Biochemist: The target is a PadR family transcriptional regulator from Eubacteriales, possibly just one domain of it, and the binder is a nanobody, numbered sequentially along its chain.

Target sequence: MAEEIKEKKCACKGGNLDRFIQPIILLILAEEADTGYGVFKKMGEFSMFRESRPDATGVYRYLRIMEQRELLEQFESREAENKYKMKYRITKEGRECLANWKVTLTAYADAISELVGRMEEKEAKGYQL

Starting nanobody: QVQLVESGGGLVQAGGSLRLSCAASGSTLRGYAVGWYRQAPGKERELVAAISWSEKNIYYADSVKGRFTISRDNAKNTVYLQMNSLKPEDTAVYYCAAFSFGSDEWYWGQGTQVTVSS

Predicted complex (target, then binder):
């Protein structure tokens, strides 16, 4: 019984950033079309994924799902004479989705700021955390 | 359960101003972020501006920065879009939309037409 009830890893040490994967992919591809590997690399430039970026397999799974949902499309890009790469680009539906993400993330920022503010209020009153 | 109604649209000459209102009923917009979107004929809908309930987080599209101002009056449960220096390319149906983090639901108004003549 007790040994079967292991403590789950506490989210306070990071993790659970999957919610932000889709809007970050959309943001990357709204700026410039890129290969799946290019998207994977650019995700690592975001501070929230610097140390905890999804592995490449996970990113490719997200890209495939987003393409199936018509947020992205693949196309053959001519890189040089007789050299072609398969790239993703954002669709009209993807740009609308990204616009909606701006609104939802605006609401998220407010909610997170409220939570942090409540913690600061307790510290100012001498409540130990 | 939130109902949004836009108003303030109309016909205006280029360089003119309009103020759009998005009034909510049925429930308060407490905890809601509100966005103004627009869609011109034959074009995709685009987000123009957004504002959080606390008013601390505000977004503007590059095409309207410096000309449009989003604001909200939480006591009146209303969000505004002040549109100055209007251009013909601002011609569109303008929609307000609200989203709450806790409900994960979107509410949309029916839209108001803005027409900017040459």

Where is the site?

Structural biologist: It is a helical surface of the target, running from Lys92 to Ser113. All the structures and binding effects here are predictions rather than measurements, and they may be mistaken.

Biochemist: The first step is Asn57Tyr, in the binder's CDR2. What happens?

Structural biologist: It outperforms the starting design in silico and becomes the current lead. Asn57 only grazes the target's Thr106, Ala109 and Asp110, whereas tyrosine rests against Ala109 and Asp110 and hydrogen-bonds to Ser113. The binder's Ser52 loses its hydrogen bond to Asp110, but the ring's longer reach apparently more than compensates.

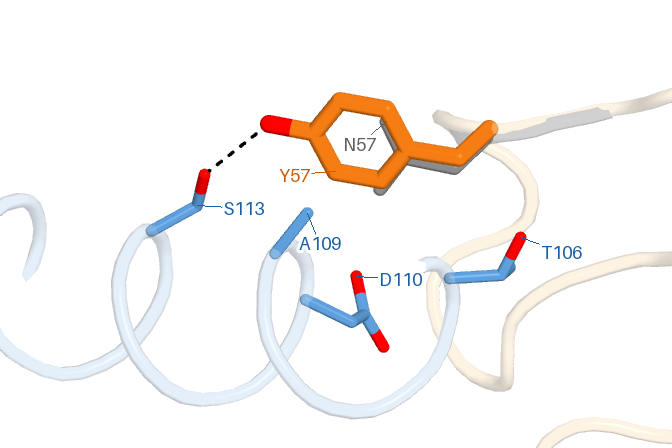
Asn57Tyr, with the old side chain in gray, the new one in orange, and target residues Thr106, Ala109, Asp110 and Ser113 in blue. Here and below, any dashes link polar atoms that lie close in one sampled model; the discussion ignores those that don't recur across predictions.

Biochemist: What about Phe99Thr with Phe101Val, in CDR3?

Structural biologist: This variant is expected to be a stronger binder, so both changes stay. Phe99 lies against the target's Thr104, Ala107 and Tyr108, while threonine meets Val103 instead. At binder position 101, contact shifts from the target's Tyr108 and Ala111 to Ala107 and Tyr108. Compact, branched side chains may fit this helix more comfortably than rings, though neither change can be credited alone.

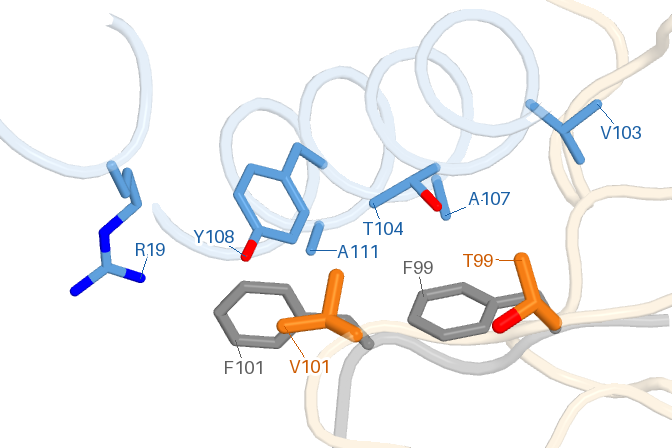
Phe99Thr and Phe101Val, with target residues including Val103, Thr104, Ala107, Tyr108 and Ala111.

Biochemist: And Tyr59Ser, in CDR2?

Structural biologist: It outperforms the current lead in silico and is carried forward. Tyrosine leans on the target's Lys102 and hydrogen-bonds to it, while serine hardly reaches it. The contacts don't explain the gain.

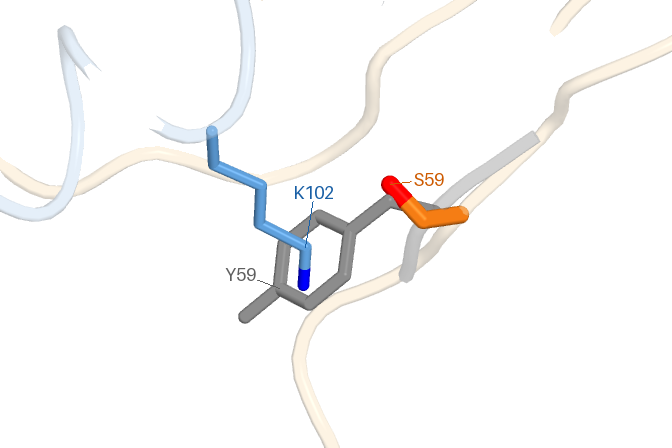
Tyr59Ser beside the target's Lys102.

Biochemist: How does Val101Ile fare in CDR3?

Structural biologist: Predicted binding is about the same, so valine stays. The longer isoleucine keeps the target's Tyr108 and trades Ala107 for Ala111, which looks like an even exchange of hydrophobic contact.

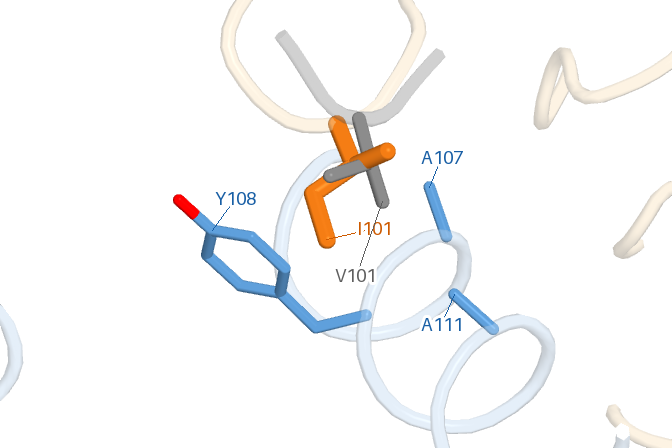
Val101Ile with the target's Ala107, Tyr108 and Ala111.

Biochemist: What comes of Gly35Ile in CDR1 together with Ser59Pro in CDR2?

Structural biologist: The pair underperforms badly in silico and is dropped. In the current lead, Gly35 just brushes the target's Val103, as Ser59 does Lys102. The variant cannot be placed reliably on the target, so its contacts are unknown. Isoleucine might crowd a spot that had no side chain, or proline might distort its strand.

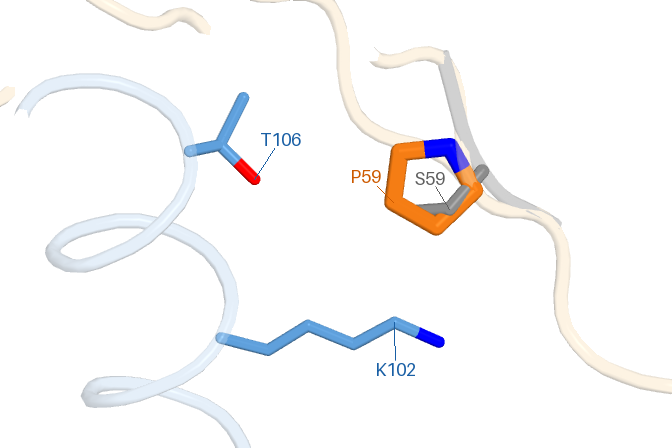
Ser59Pro, with the variant overlaid on the earlier design's pose, near the target's Lys102 and Thr106.

Biochemist: What does Lys56Glu do in CDR2?

Structural biologist: It comes out roughly level in silico, and the current lead keeps lysine. That lysine has only glancing contact with the target's Asp110 and Ser113. Glutamate puts a negative charge near Asp110 without evident cost, perhaps because the position is peripheral.

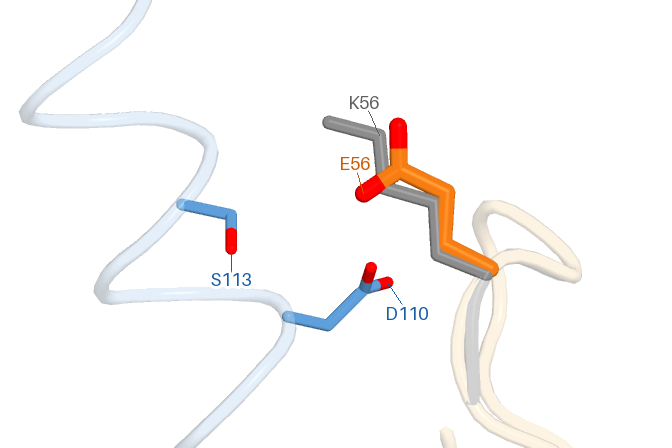
Lys56Glu near the target's Asp110 and Ser113.

Biochemist: And Ser52Ala in CDR2, combined with Thr99Ile in CDR3?

Structural biologist: Expected binding is essentially unchanged, and neither is adopted. Alanine sits against the target's Asp110 as serine does, and isoleucine meets Val103 as threonine does. That suggests neither hydroxyl is essential here, although opposing effects could cancel.

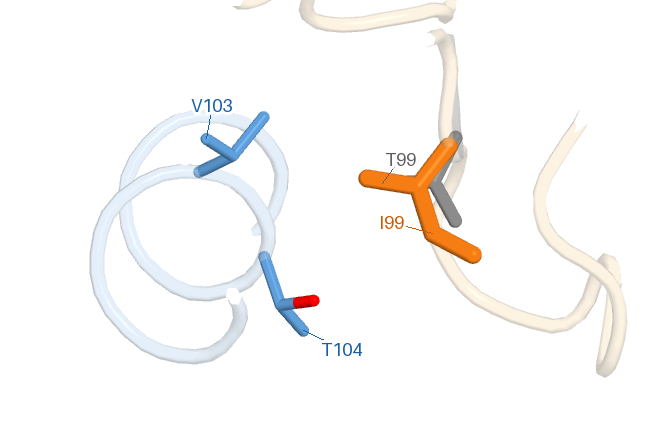
Thr99Ile with the target's Val103 and Thr104.

Biochemist: This step pairs Gly35Ile in CDR1 with Trp53His in CDR2. What is the result?

Structural biologist: It is expected to be a far weaker binder and is set aside. Beforehand, Gly35 skims the target's Val103 and Trp53 makes a backbone hydrogen bond to Asp110; afterwards, no dependable arrangement emerges. Histidine could in principle keep a backbone bond, and both variants containing Gly35Ile fall sharply. Suspicion therefore rests on the isoleucine, though it never appears alone.

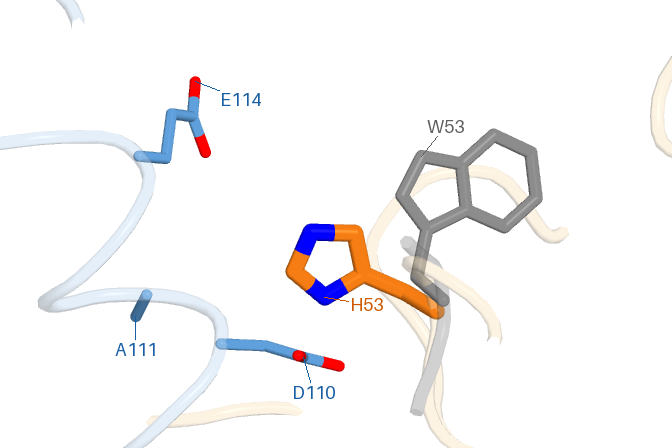
Trp53His with the target's Asp110, Ala111 and Glu114.

Biochemist: How about Ser100Asn and Trp106Phe, both in CDR3?

Structural biologist: Together they outperform the current lead in silico, and both are kept. Binder residue 100 scarcely meets the target's Ala107 in either form, and phenylalanine covers the target's Asn100 and Val103 just as tryptophan does. The smaller ring may fit more easily, but the contacts show neither why the pair helps nor which change matters.

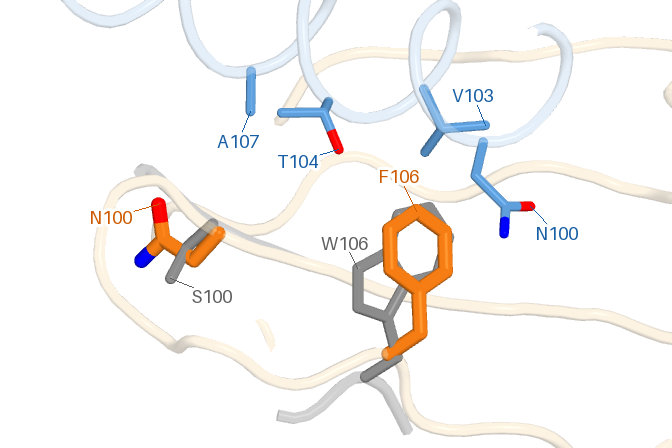
Ser100Asn and Trp106Phe with the target's Asn100, Val103, Thr104 and Ala107.

Biochemist: In the same loop, what about Thr99Arg with Phe106Pro?

Structural biologist: A much weaker binder is expected, so the current lead stands. Thr99 nestles against the target's Val103 and Thr104, and Phe106 against its Asn100 and Val103, but the variant has no trustworthy placement. Arginine may force a long, charged group into a snug patch, while proline removes the aromatic surface and constrains the backbone. Either could be responsible.

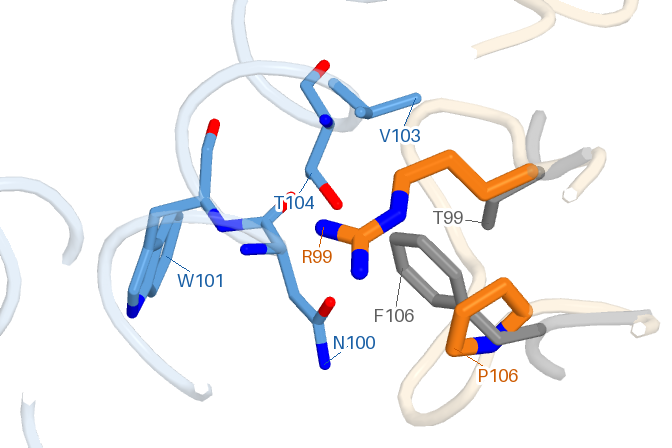
Thr99Arg and Phe106Pro, overlaid on the earlier design's pose, with the target's Asn100, Trp101, Val103 and Thr104.

Biochemist: What follows from Ala33Tyr, in CDR1?

Structural biologist: It underperforms by a wide margin in silico and is discarded. Alanine's methyl group tucks against the target's Val103, Thr106 and Ala107. With tyrosine, the prediction settles on no convincing complex, probably because the helix lies too close to admit a ring.

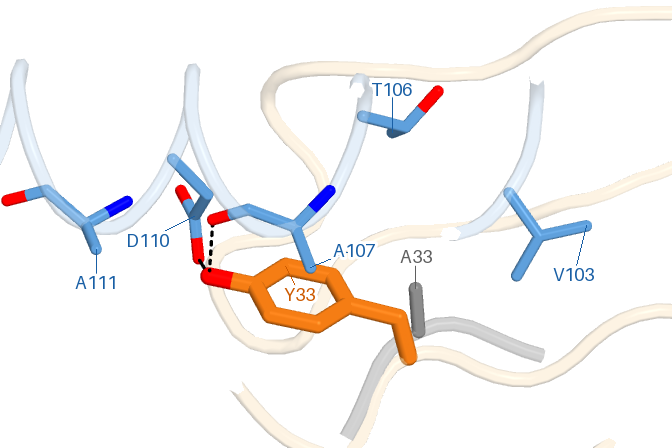
Ala33Tyr with the target's Val103, Thr106, Ala107, Asp110 and Ala111.

Biochemist: And Ala50Tyr, in CDR2?

Structural biologist: That is expected to be a weaker binder, so alanine stays. Alanine lightly touches the target's Val103 and Thr106, while tyrosine presses on both and on Lys102. The binder's Leu47 also gains contact with the target's Ala99, and its Ser52 and Tyr57 with Thr106. However, the binder's Tyr37 loses contact with Val103, its Ser52 leaves Asp110, and its Glu44 loses a salt bridge to the target's Arg95. The ring seems to shift the nanobody, making new contacts at the expense of more useful ones.

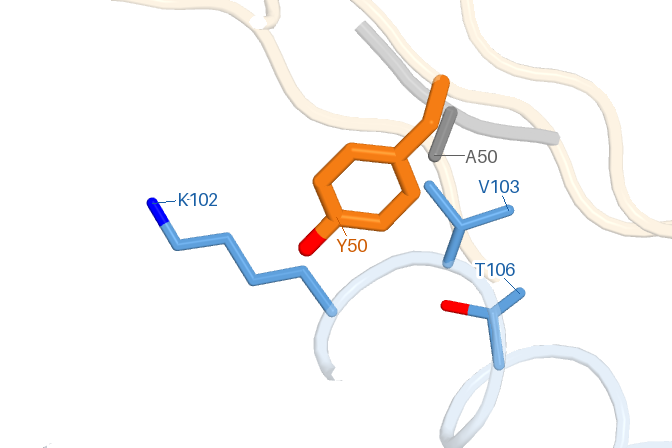
Ala50Tyr with the target's Lys102, Val103 and Thr106.

Biochemist: What happens with Val101Phe and Phe106Trp, which restore starting residues in CDR3?

Structural biologist: The combination underperforms in silico and is not kept. Phe101 touches the target's Tyr108 and Ala111 rather than Ala107 and Tyr108, while Trp106 retains the target's Asn100 and Val103. Elsewhere, the binder's Leu47 picks up the target's Ala99, but its Thr99 loses Thr104. This fits a preference for less bulk in CDR3, without singling out either position.

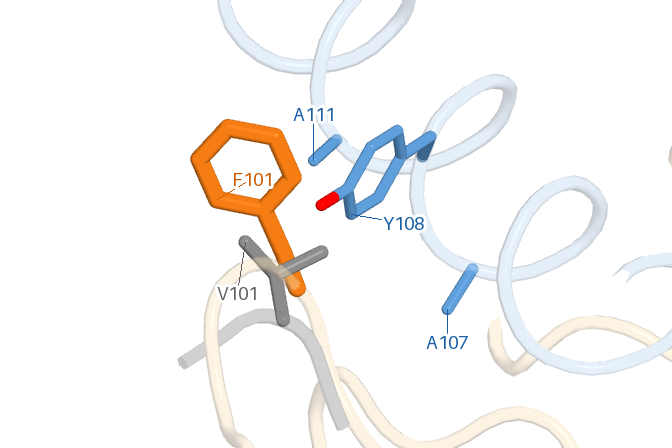
Val101Phe with the target's Ala107, Tyr108 and Ala111.

Biochemist: How do Tyr57Gln in CDR2 and Thr99Met in CDR3 fare?

Structural biologist: This variant is expected to be a weaker binder, and both changes are dropped. Glutamine keeps the target's Ala109 but loses tyrosine's contacts with Asp110 and Ser113, including the hydrogen bond. Methionine keeps the target's Thr104 but gives up Val103, as does the binder's Ala33. The cost could come from either change or both.

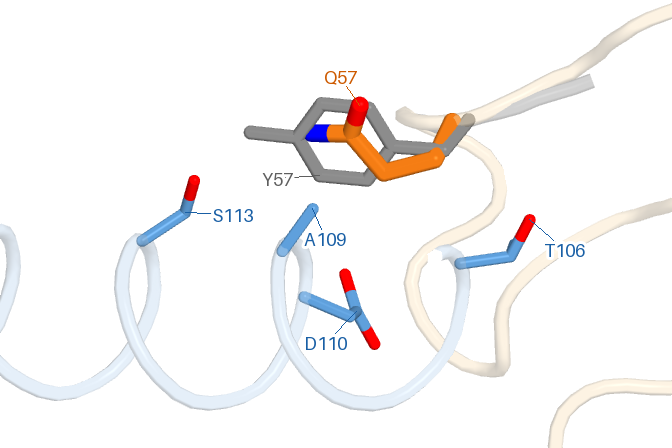
Tyr57Gln with the target's Thr106, Ala109, Asp110 and Ser113.

Biochemist: And Ile51Val, in CDR2?

Structural biologist: It about matches the current lead in silico, so isoleucine remains. Both side chains make only marginal contact with the target's Thr106, so trimming a carbon presumably alters little.

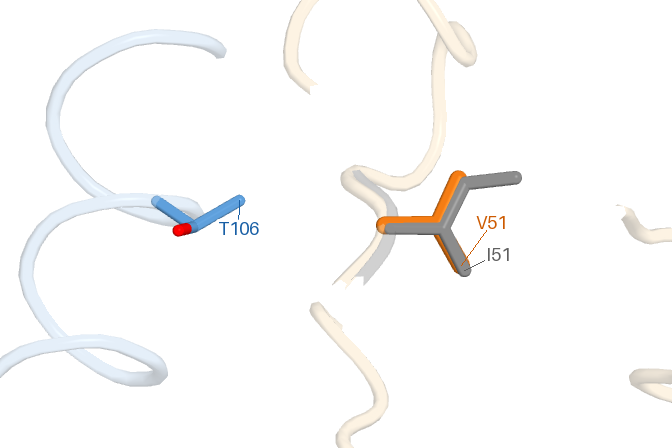
Ile51Val near the target's Thr106.

Biochemist: Which design comes out best overall?

Structural biologist: The one carrying Asn57Tyr, Tyr59Ser, Phe99Thr, Ser100Asn, Phe101Val and Trp106Phe. It is expected to be a far stronger binder than the starting nanobody, and its interface is predicted with confidence.

Final sequence: QVQLVESGGGLVQAGGSLRLSCAASGSTLRGYAVGWYRQAPGKERELVAAISWSEKYISYADSVKGRFTISRDNAKNTVYLQMNSLKPEDTAVYYCAATNVGSDEFYWGQGTQVTVSS

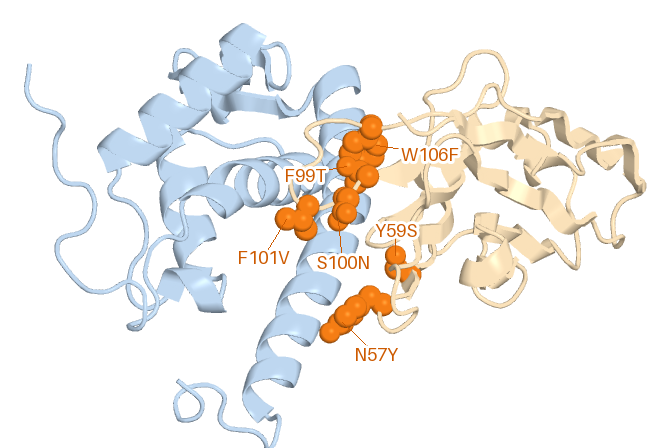
The whole final complex, with the target in pale blue, the binder in pale orange, and side chains that differ from the start as orange spheres.

Biochemist: So what does this target want from a binder?

Structural biologist: The predictions favor modestly sized side chains around the target's Val103, Thr104 and Ala107. On the binder, that means alanine at 33, branched residues such as threonine at 99 and valine at 101, with isoleucine apparently tolerated at either, and phenylalanine at 106. Much of the CDR3 evidence comes from paired changes.

At one end of the site, they favor tyrosine at binder position 57, reaching the target's Ser113, while the binder's Trp53 backbone and Ser54 hydrogen-bond to Asp110. Toward the other end, the modelled interface uses unchanged framework residues: Tyr37 hydrogen-bonds to the target's Asn100, Leu47 lies against Lys102 and Val103, and Glu44 and Arg45 form salt bridges with the target's Arg95 and Glu96, respectively.

They disfavor tyrosine at binder positions 33 and 50, and prefer serine to it at 59. Less certainly, they argue against isoleucine at 35, long side chains at 99, and proline at 59 or 106. Overall, they favor a close, uncrowded fit at the center of the site, with a longer reach toward the target's Ser113.